# Side-chain replacements in a minibinder against exodeoxyribonuclease III

An arginine stood out on one helix of the target site, offering both a positive tip and a long, partly nonpolar stem. The site also held an acidic cluster, several hydrophobic side chains and a serine-rich loop. The target was exodeoxyribonuclease III from Eupercaria, possibly a single domain of it, and the binder was a helical protein of 94 residues.

Target sequence: MSDNRAIVFFDLEATGLDTTVCHIIQLSAVSGDRVFNVYTLPDRELTESATRVTGFTVSDGKLFLKGTPVNTVPLADALTSFIDFLRSFRSPVLLAAHSAMRFDAPVLRRVLRELSLLQEFKQVAAGFLDTFPLSKNLFRLSSYSQVNMVRHFLKKTYDAHNAVEDATMLQELFNKWHPSTRDISRVTSPI

Starting binder: GLAKMYNQLSEEKYARILKTKDIEKAFYGFKMAVKKVADRGKGNLTDEELKDAKEYAQDLRDDLNEFKPESDAEKKDVDEILKMVSEFQKVLAQ

Predicted complex (target, then binder):
């Protein structure tokens, strides 16, 4: 392989599931011991299901996580900071998420395009790595949900309500699986 | 038909079992697959689109089979969705 690209595991929390309109609330990423985490105040109400699943609420122009206020930054600053985090790696990274191509990638692409940051992003990210089809290619399991796989491979239970914890658990799964370069390339898509 | 199924697939109605990002995403993917087939008809899907619809249905089934209901209401919700998944899978197999 001509490079040994760093893999950065990321996770999004958003106002809802419609990738064409939802707004990002939290963006988290981990690679090794390095952690990125940012909250942004959405311009859109959360769906009831998003509030229930994530624990985020908005009241009086402030973001709360499970009743506790959290500091937010403007979305453009959040994404610029994310790009700077990715730039700090030696070469463009692979961005990994579970079901990335069904949710995280289309959301991120749209938001980056709307903010005119997509070309800068492509300078620091080489592709999306989707751990959902990766897991299906590697194993025969009864379910490929992240919660199920964390229980199966890592012998842990966790409530998947925190993007940093979600990204961290995904990194642990990936490290346990130790997939080959070919396994990775089969489930990697361009930015 | 599938239009009625789409209208029954409400995130608010099934909120008590949509507790994780995995199940929430699988449910939404299934719902959108049902809508696509309802709107366009199975015969108007590409092979890739038909494959995607089959995968969304199976993925939701797998996640719901691993779900551990904590109440009779949750079990009822799981059973209702699994029935709709089975009906949709039959439509796709025809």
């Amino acid at each position: 392989m001509s490079d040994n690209r760093a893999i950065v595991f990321f996770d999004l929390e958003a106002t809802g599931l419609d990738t064409t309109v939802c707004h990002i609330i939290q963006l988290s990423a981990v690679s090794g011991d390095r952690v990125f985490n940012v909250y942004t105040l959405p311009d859109r109400e959360l769906t009831e299901s998003a509030t229930r699943v994530t624990g985020f609420t908005v009241s009086d122009g402030k973001l709360f996580l499970k009743g506790t206020p959290v500091n937010t930054v403007p979305l453009a600053d959040a994404l610029t900071s994310f790009i700077d985090f990715l730039r700090s790696f030696r070469s463009p990274v692979l961005l990994a998420a579970h079901s990335a191509m069904r949710f995280d990638a289309p959301v991120l692409r749209r938001v980056l395009r709307e903010l005119s940051l997509l070309q800068e992003f492509k300078q620091v990210a080489a592709g999306f790595l989707d751990t959902f089809p990766l897991s299906k290619n590697l194993f025969r399991l009864s379910s490929y949900s992240q919660v199920n796989m964390v229980r199966h491979f890592l012998k842990k239970t966790y409530d998947a309500h925190n993007a940093v914890e979600d990204a961290t658990m995904l990194q642990e799964l990936f490290n346990k699986w130790h997939p080959s370069t070919r396994d990775i390339s089969r489930v990697t898509s361009p930015i | 038909g599938l239009a009625k199924m789409y209208n029954q697939l409400s995130e608010e109605k099934y909120a008590r079992i949509l507790k994780t990002k995995d199940i929430e995403k699988a449910f939404y993917g299934f719902k959108m697959a049902v809508k696509k087939v309802a709107d366009r008809g199975k015969g108007n899907l590409t092979d890739e689109e038909l494959k995607d619809a089959k995968e969304y249905a199976q993925d939701l089934r797998d996640d719901l089979n691993e779900f551990k209901p904590e109440s009779d209401a949750e079990k009822k919700d799981v059973d209702e969705i699994l029935k709709m998944v089975s009906e949709f899978q039959k439509v796709l197999a025809q």

All structures and binding effects were computed rather than measured, and they may be mistaken. Each step was made from and compared with the baseline, meaning the best design up to that point.

## 1. Y28H and D63P

Bearing Y28H and D63P, the binder was predicted to bind far less strongly. In helix 3, binder Tyr28 had rested against target Leu17, and in helix 4, binder Asp63 had hydrogen-bonded to target Ser143. The variant could not be placed reliably. Proline may have disrupted helix 4, but the two effects were not separated. Neither replacement was kept.

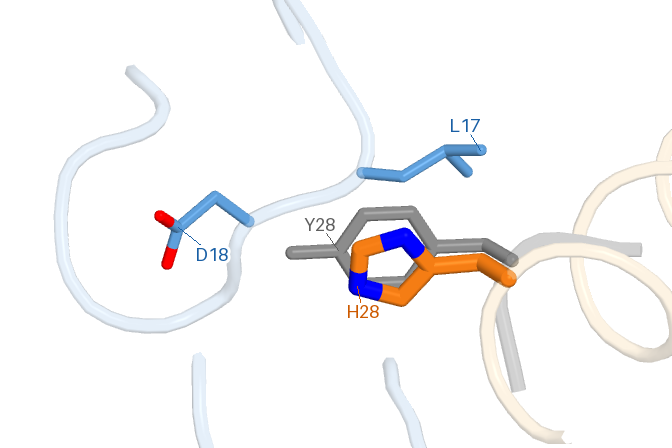
Y28H near target Leu17 and Asp18, with the old side chain in gray, the new one in orange and target residues in blue. Only one of the repeated predictions is pictured each time, with dashes for its possible hydrogen bonds; the text follows the consensus of the predictions, so the two can differ.

## 2. K21M

When K21M was introduced, the modelled complex was far weaker. Binder Lys21, in helix 3, had formed salt bridges with target Asp11, Glu13 and Asp166. Methionine has a similar reach but no charge, and it gave no trustworthy binding arrangement. The acidic cluster apparently needed a positive partner, and lysine stayed.

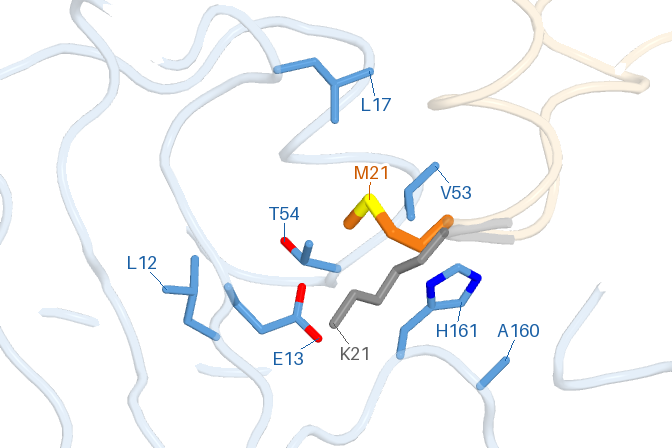
K21M among target residues including Glu13, Leu17, Val53 and His161.

## 3. Y56D and E66H

With Y56D and E66H applied to helix 4, predicted binding fell sharply. Binder Tyr56 had leaned on target Arg102, while binder Glu66 had a hydrogen bond to target Ser142 and a salt bridge to target Arg151. The new complex was too uncertain to inspect, and neither replacement could be blamed alone. The pair was dropped.

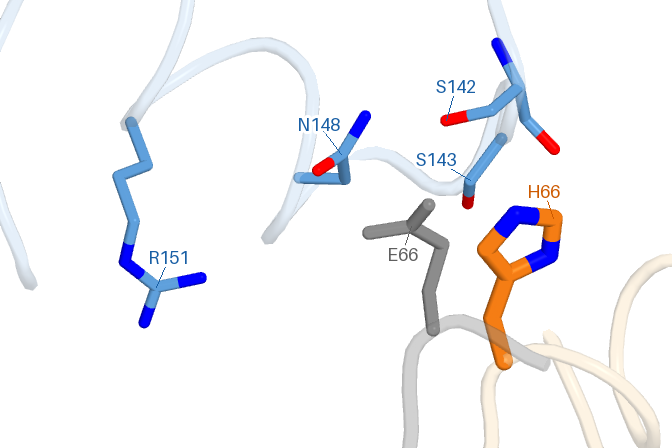
E66H beside target Ser142, Ser143, Asn148 and Arg151.

## 4. D39E

Next came D39E, which tended to leave computed binding alone. Neither aspartate nor glutamate held a lasting target contact at this helix 3 position, which probably explained why the extra length mattered so little. The baseline stood.

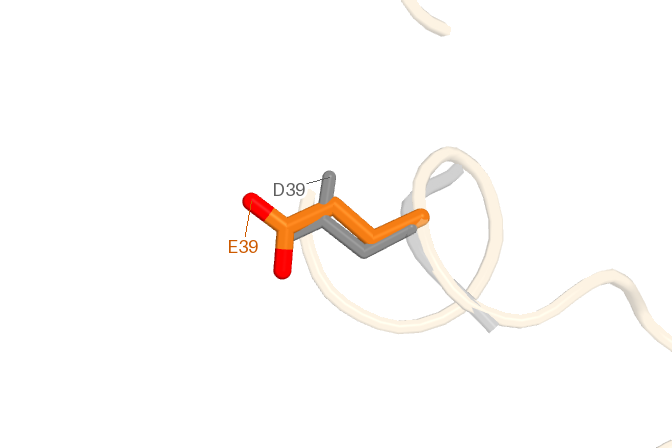
D39E, with no target residue near enough to be drawn.

## 5. A15S and D63E

The variant with A15S and D63E was expected to bind about as tightly as the baseline. In helix 2, binder Ser15 exchanged alanine's packing against target Arg52 for a backbone hydrogen bond. Binder Glu63 preserved aspartate's hydrogen bond to target Ser143. These conservative replacements seemed to leave the interface largely intact, and neither was carried forward.

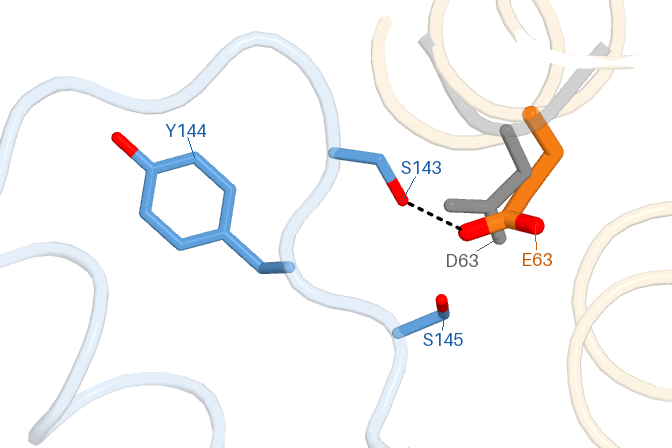
D63E beside target Ser143, Tyr144 and Ser145.

## 6. T20V and E24F

Carrying T20V and E24F, the binder was predicted to bind less strongly. Binder Thr20, in a loop, had grazed target Val53 and Val147, whereas valine reached only Val53. In helix 3, binder Phe24 gave up glutamate's hydrogen bond to target Ser49 but spread over more surface, including target Gly16 and Ala50. Elsewhere, binder Lys21 lost its packing against target Glu13. Broader contact at one position did not make a better design, and both replacements were set aside.

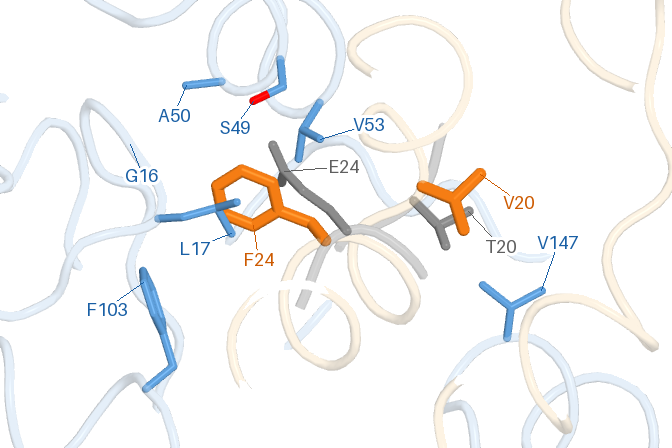
E24F and T20V with target Leu17, Ser49, Ala50, Val53 and Val147.

## 7. D22Y

When D22Y was introduced, the computed complex was much weaker and had no dependable geometry. Binder Asp22, in helix 3, had hydrogen-bonded to the backbone of target Gln146 and Val147. A short carboxylate suits backbone NH groups, and a bulky ring probably could not fit the same way. Aspartate was retained.

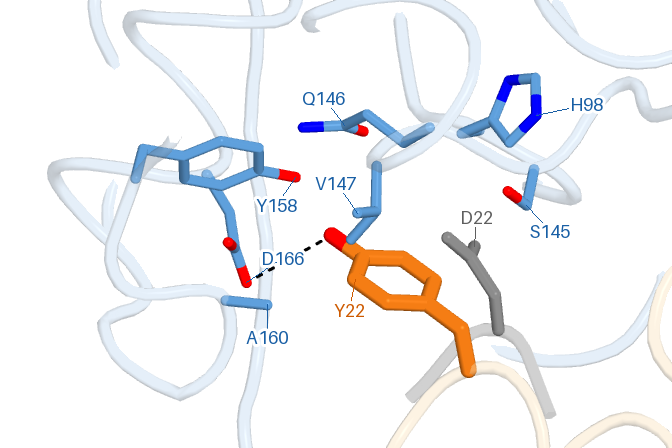
D22Y among target residues including Ser145, Gln146 and Val147.

## 8. A26F

Once A26F was applied, predicted binding went up. Binder Ala26, in helix 3, had made no persistent contact, but phenylalanine reached target Phe132, plausibly filling a gap with hydrophobic surface. Binder Asp63 also gained a hydrogen bond to target Ser145, while binder Asp22 lost its bond to the backbone of target Val147. A26F entered the baseline.

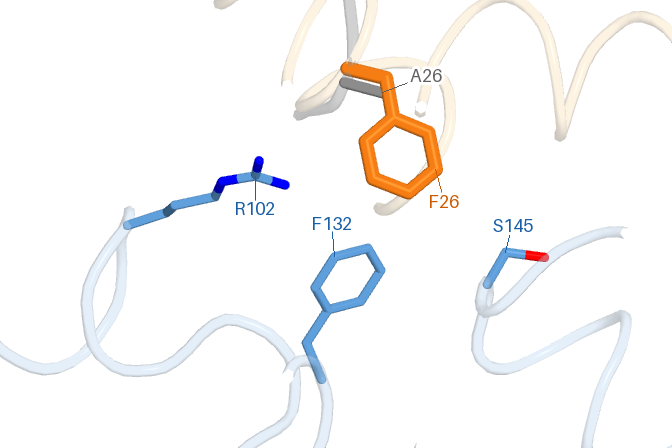
A26F with target Arg102, Phe132 and Ser145.

## 9. G29W

The next replacement, G29W, improved modelled binding. Binder Gly29 had no stable contact, whereas tryptophan lay against target Ser99 and Arg102. An indole ring offers a broad face to arginine, and replacing glycine may also have steadied helix 3. Binder Asp22 regained its bond to the backbone of target Val147. The baseline now carried A26F and G29W.

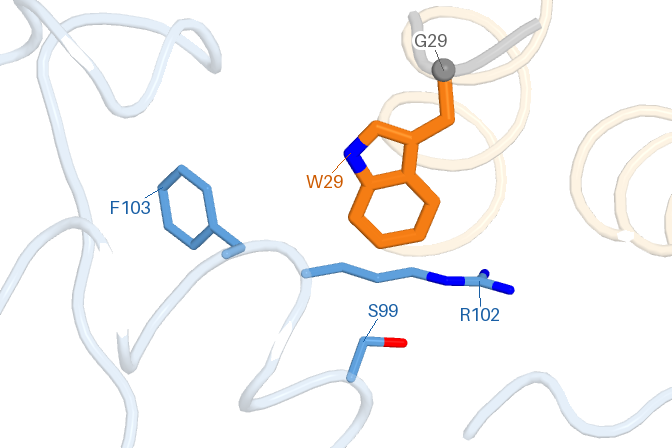
G29W with target Ser99, Arg102 and Phe103.

## 10. K21H and Y56W

The variant with K21H and Y56W was expected to bind more weakly than the baseline. Binder His21 hydrogen-bonded to target Glu13 and Asp166 but lacked lysine's salt bridges. Binder Trp56 sat against target Arg102, as tyrosine had. The shorter, mostly neutral histidine was the likelier cause, although it was not tested alone. Neither replacement was kept.

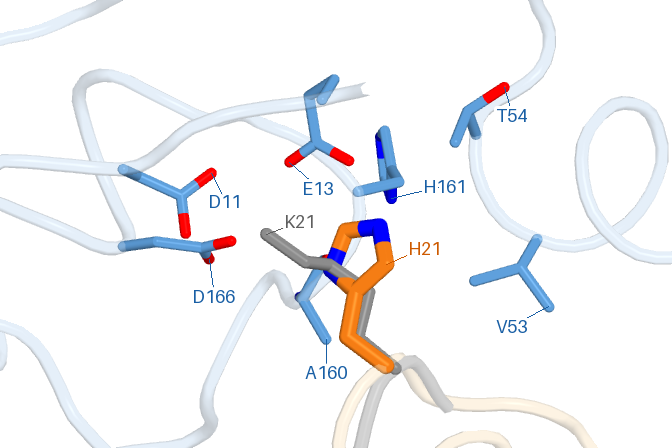
K21H among target residues including Asp11, Glu13, Ala160 and Asp166.

## 11. D63E

Bearing D63E alone, the binder had essentially unchanged predicted affinity. Glutamate made hydrogen bonds to target Ser143 and Ser145, just as aspartate had, suggesting that this loop accepted either length of acid. The baseline kept Asp63.

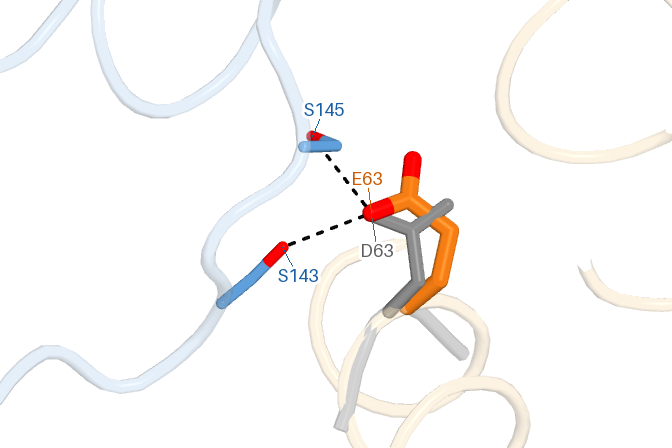
D63E with target Ser143 and Ser145.

## 12. I23L and Y56D

When I23L and Y56D were introduced, the modelled complex was tighter. Binder Asp56 replaced tyrosine's packing against target Arg102 with a salt bridge, while binder Glu55 lost its own bridge to that arginine. Binder position 23, in helix 3, had no regular target contact before or after.

The new charge pair was a plausible explanation, though leucine could have helped within the binder. Since Y56D had also appeared in step 3, that loss may have come from E66H or the different background. I23L and Y56D both joined the baseline.

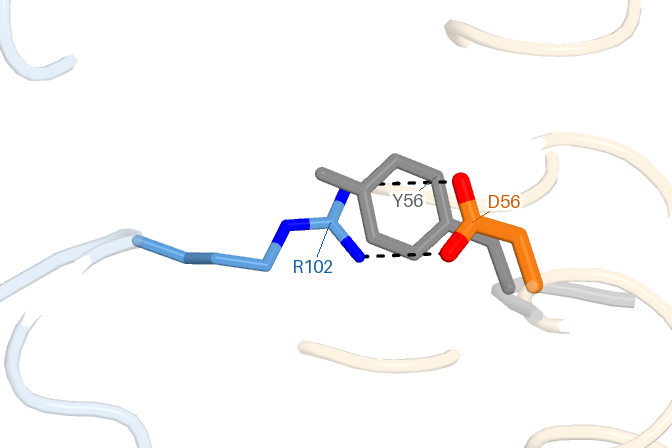
Y56D beside target Arg102.

## 13. R16Y

With R16Y applied, computed binding stayed about flat. Both side chains at this helix 2 position only brushed target Arg52. Binder Ala15 picked up contacts with target Glu48 and Ser49 without evident benefit, and the baseline was left as it was.

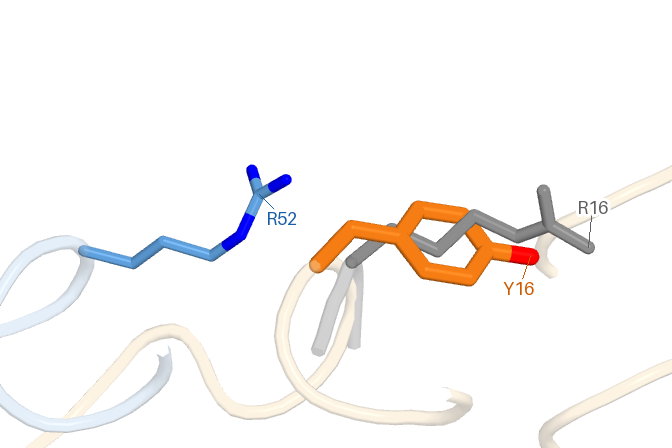
R16Y near target Arg52.

## 14. Y28N and W29L

This step combined Y28N and W29L, which greatly worsened predicted binding. Binder Asn28 still touched target Leu17, and binder Leu29 still met target Arg102 but no longer reached Ser99. Binder Lys21 lost its salt bridge to target Asp166, and binder Lys25 came away from target Leu17. Removing both rings may have loosened the seating of helix 3, although their shares were unknown. Both aromatics stayed.

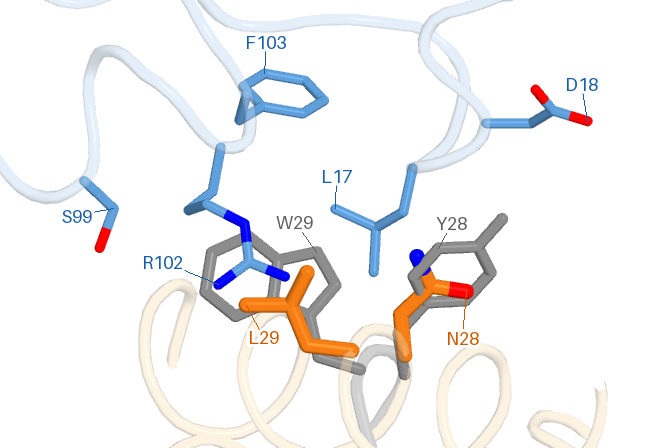
W29L and Y28N with target Leu17, Asp18, Ser99, Arg102 and Phe103.

## 15. K21M

The K21M variant, now made from the updated baseline, was expected to bind far more weakly. Binder Met21 made none of lysine's salt bridges and merely skimmed target Val147. Its neighbours shifted too: binder Asp22 left target Ser145 and Gln146, and binder Glu24 left target Leu17. The charge seemed to position this whole stretch, even with the added aromatic packing present. Lysine was again retained.

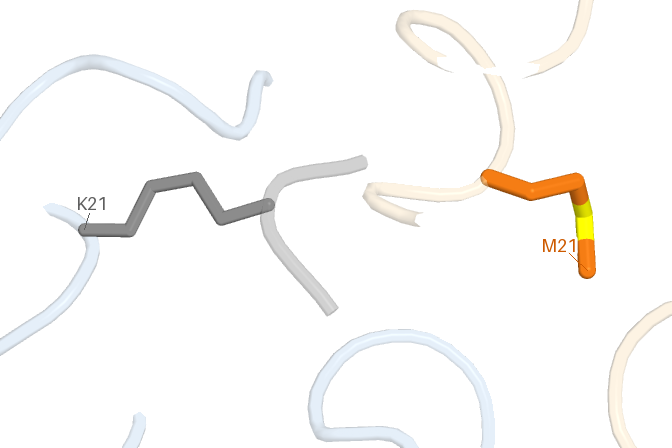
K21M with the old binder overlaid on the new pose and no target residue close enough to be drawn.

## 16. L18V and E24F

Bearing L18V and E24F, the binder was predicted to bind with about the same strength. In the binder's loop, Val18 kept leucine's faint contact with target Val53 but not with Arg52. Binder Phe24 traded glutamate's hydrogen bonds to target Ser49 and the Ala50 backbone for wider packing. This hinted that T20V had contributed to the loss in step 6, though the baselines differed. The pair was not adopted.

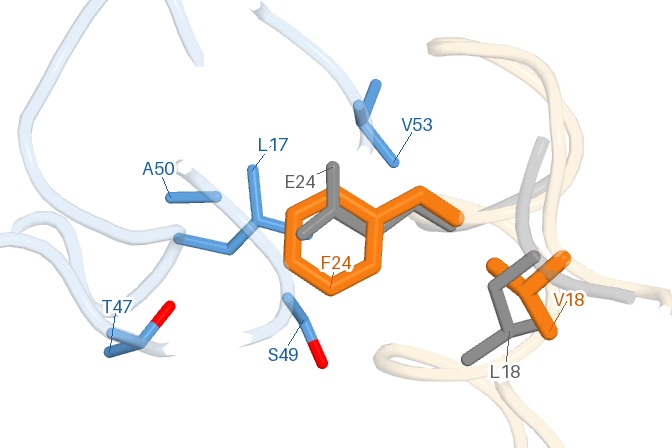
E24F and L18V with target Leu17, Thr47, Ser49, Ala50 and Val53.

## 17. K19L

When K19L was introduced, the computed complex was hardly different in strength. Lysine in this binder loop had lightly touched target Val53, and leucine made similarly marginal contact with target His161. The position appeared peripheral, and the baseline stood.

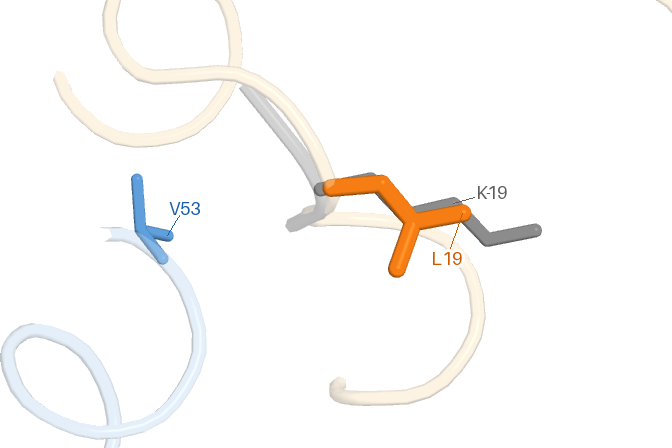
K19L near target Val53.

## 18. A15S and D62E

With A15S and D62E applied, predicted binding remained roughly level. Binder Ser15 kept the backbone hydrogen bond to target Arg52, added another bond to it and touched target Ser49. In helix 4, binder Glu62 stayed at the fringe of target Ser142 and Ser143, much like aspartate. The contacts did not explain why the added bond brought no gain. Neither replacement was kept.

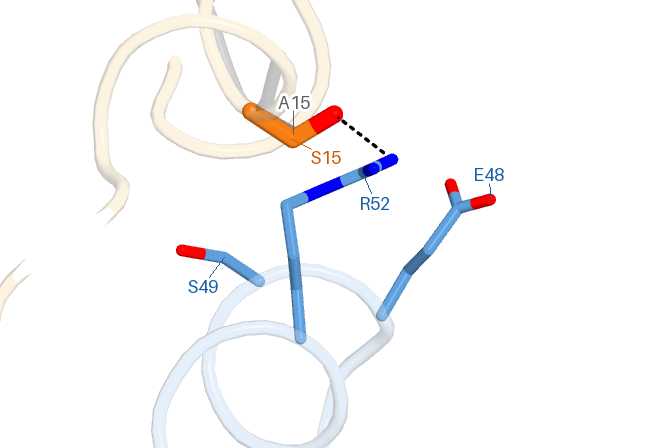
A15S with target Glu48, Ser49 and Arg52.

## The final design and what the target wanted

The best design was the baseline set in step 12, carrying I23L, A26F, G29W and Y56D. It was predicted to bind far better than the start, and its interface was modelled with confidence.

Final binder: GLAKMYNQLSEEKYARILKTKDLEKFFYWFKMAVKKVADRGKGNLTDEELKDAKEDAQDLRDDLNEFKPESDAEKKDVDEILKMVSEFQKVLAQ

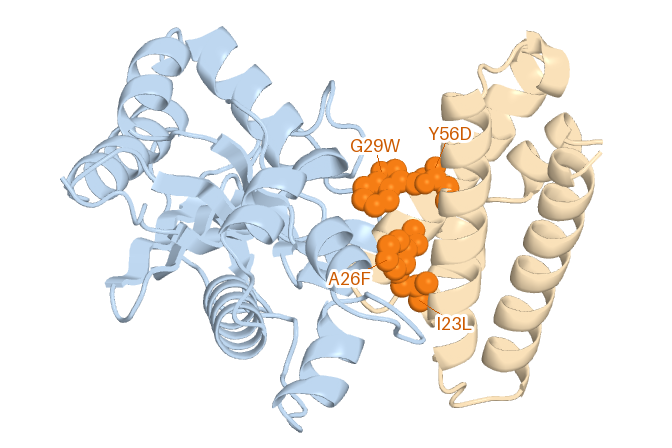
The whole final complex, with the target in pale blue, the binder in pale orange and side chains that differ from the start as orange spheres.

The predictions favored an interface carried by binder helices 3 and 4. In helix 3, the clearest needs were a positive Lys21 for target Asp11, Glu13 and Asp166, and a compact Asp22 for the target backbone at Gln146. Large aromatics were preferred where small residues had fallen short: binder Phe26 against target Phe132, and binder Trp29 against target Ser99 and Arg102. Binder Glu24, Lys25 and Tyr28 covered target Leu17, though none was varied alone.

Along helix 4, the favored design presented acids. Binder Asp56 paired with target Arg102, with its benefit seen only alongside I23L, and binder Asp59 paired with target Lys136. Binder Asp63 and Glu66 bonded to the target's loop serines, and glutamate served about equally well at position 63.

The predictions argued against removing the charge at binder position 21 or placing a bulky ring at 22. On the less direct evidence of paired replacements, they also discouraged shrinking the aromatics at 28 and 29, proline at 63, histidine at 66 and possibly valine at 20. Replacements at the binder's margins, at positions 16, 19 and 39, made little predicted difference.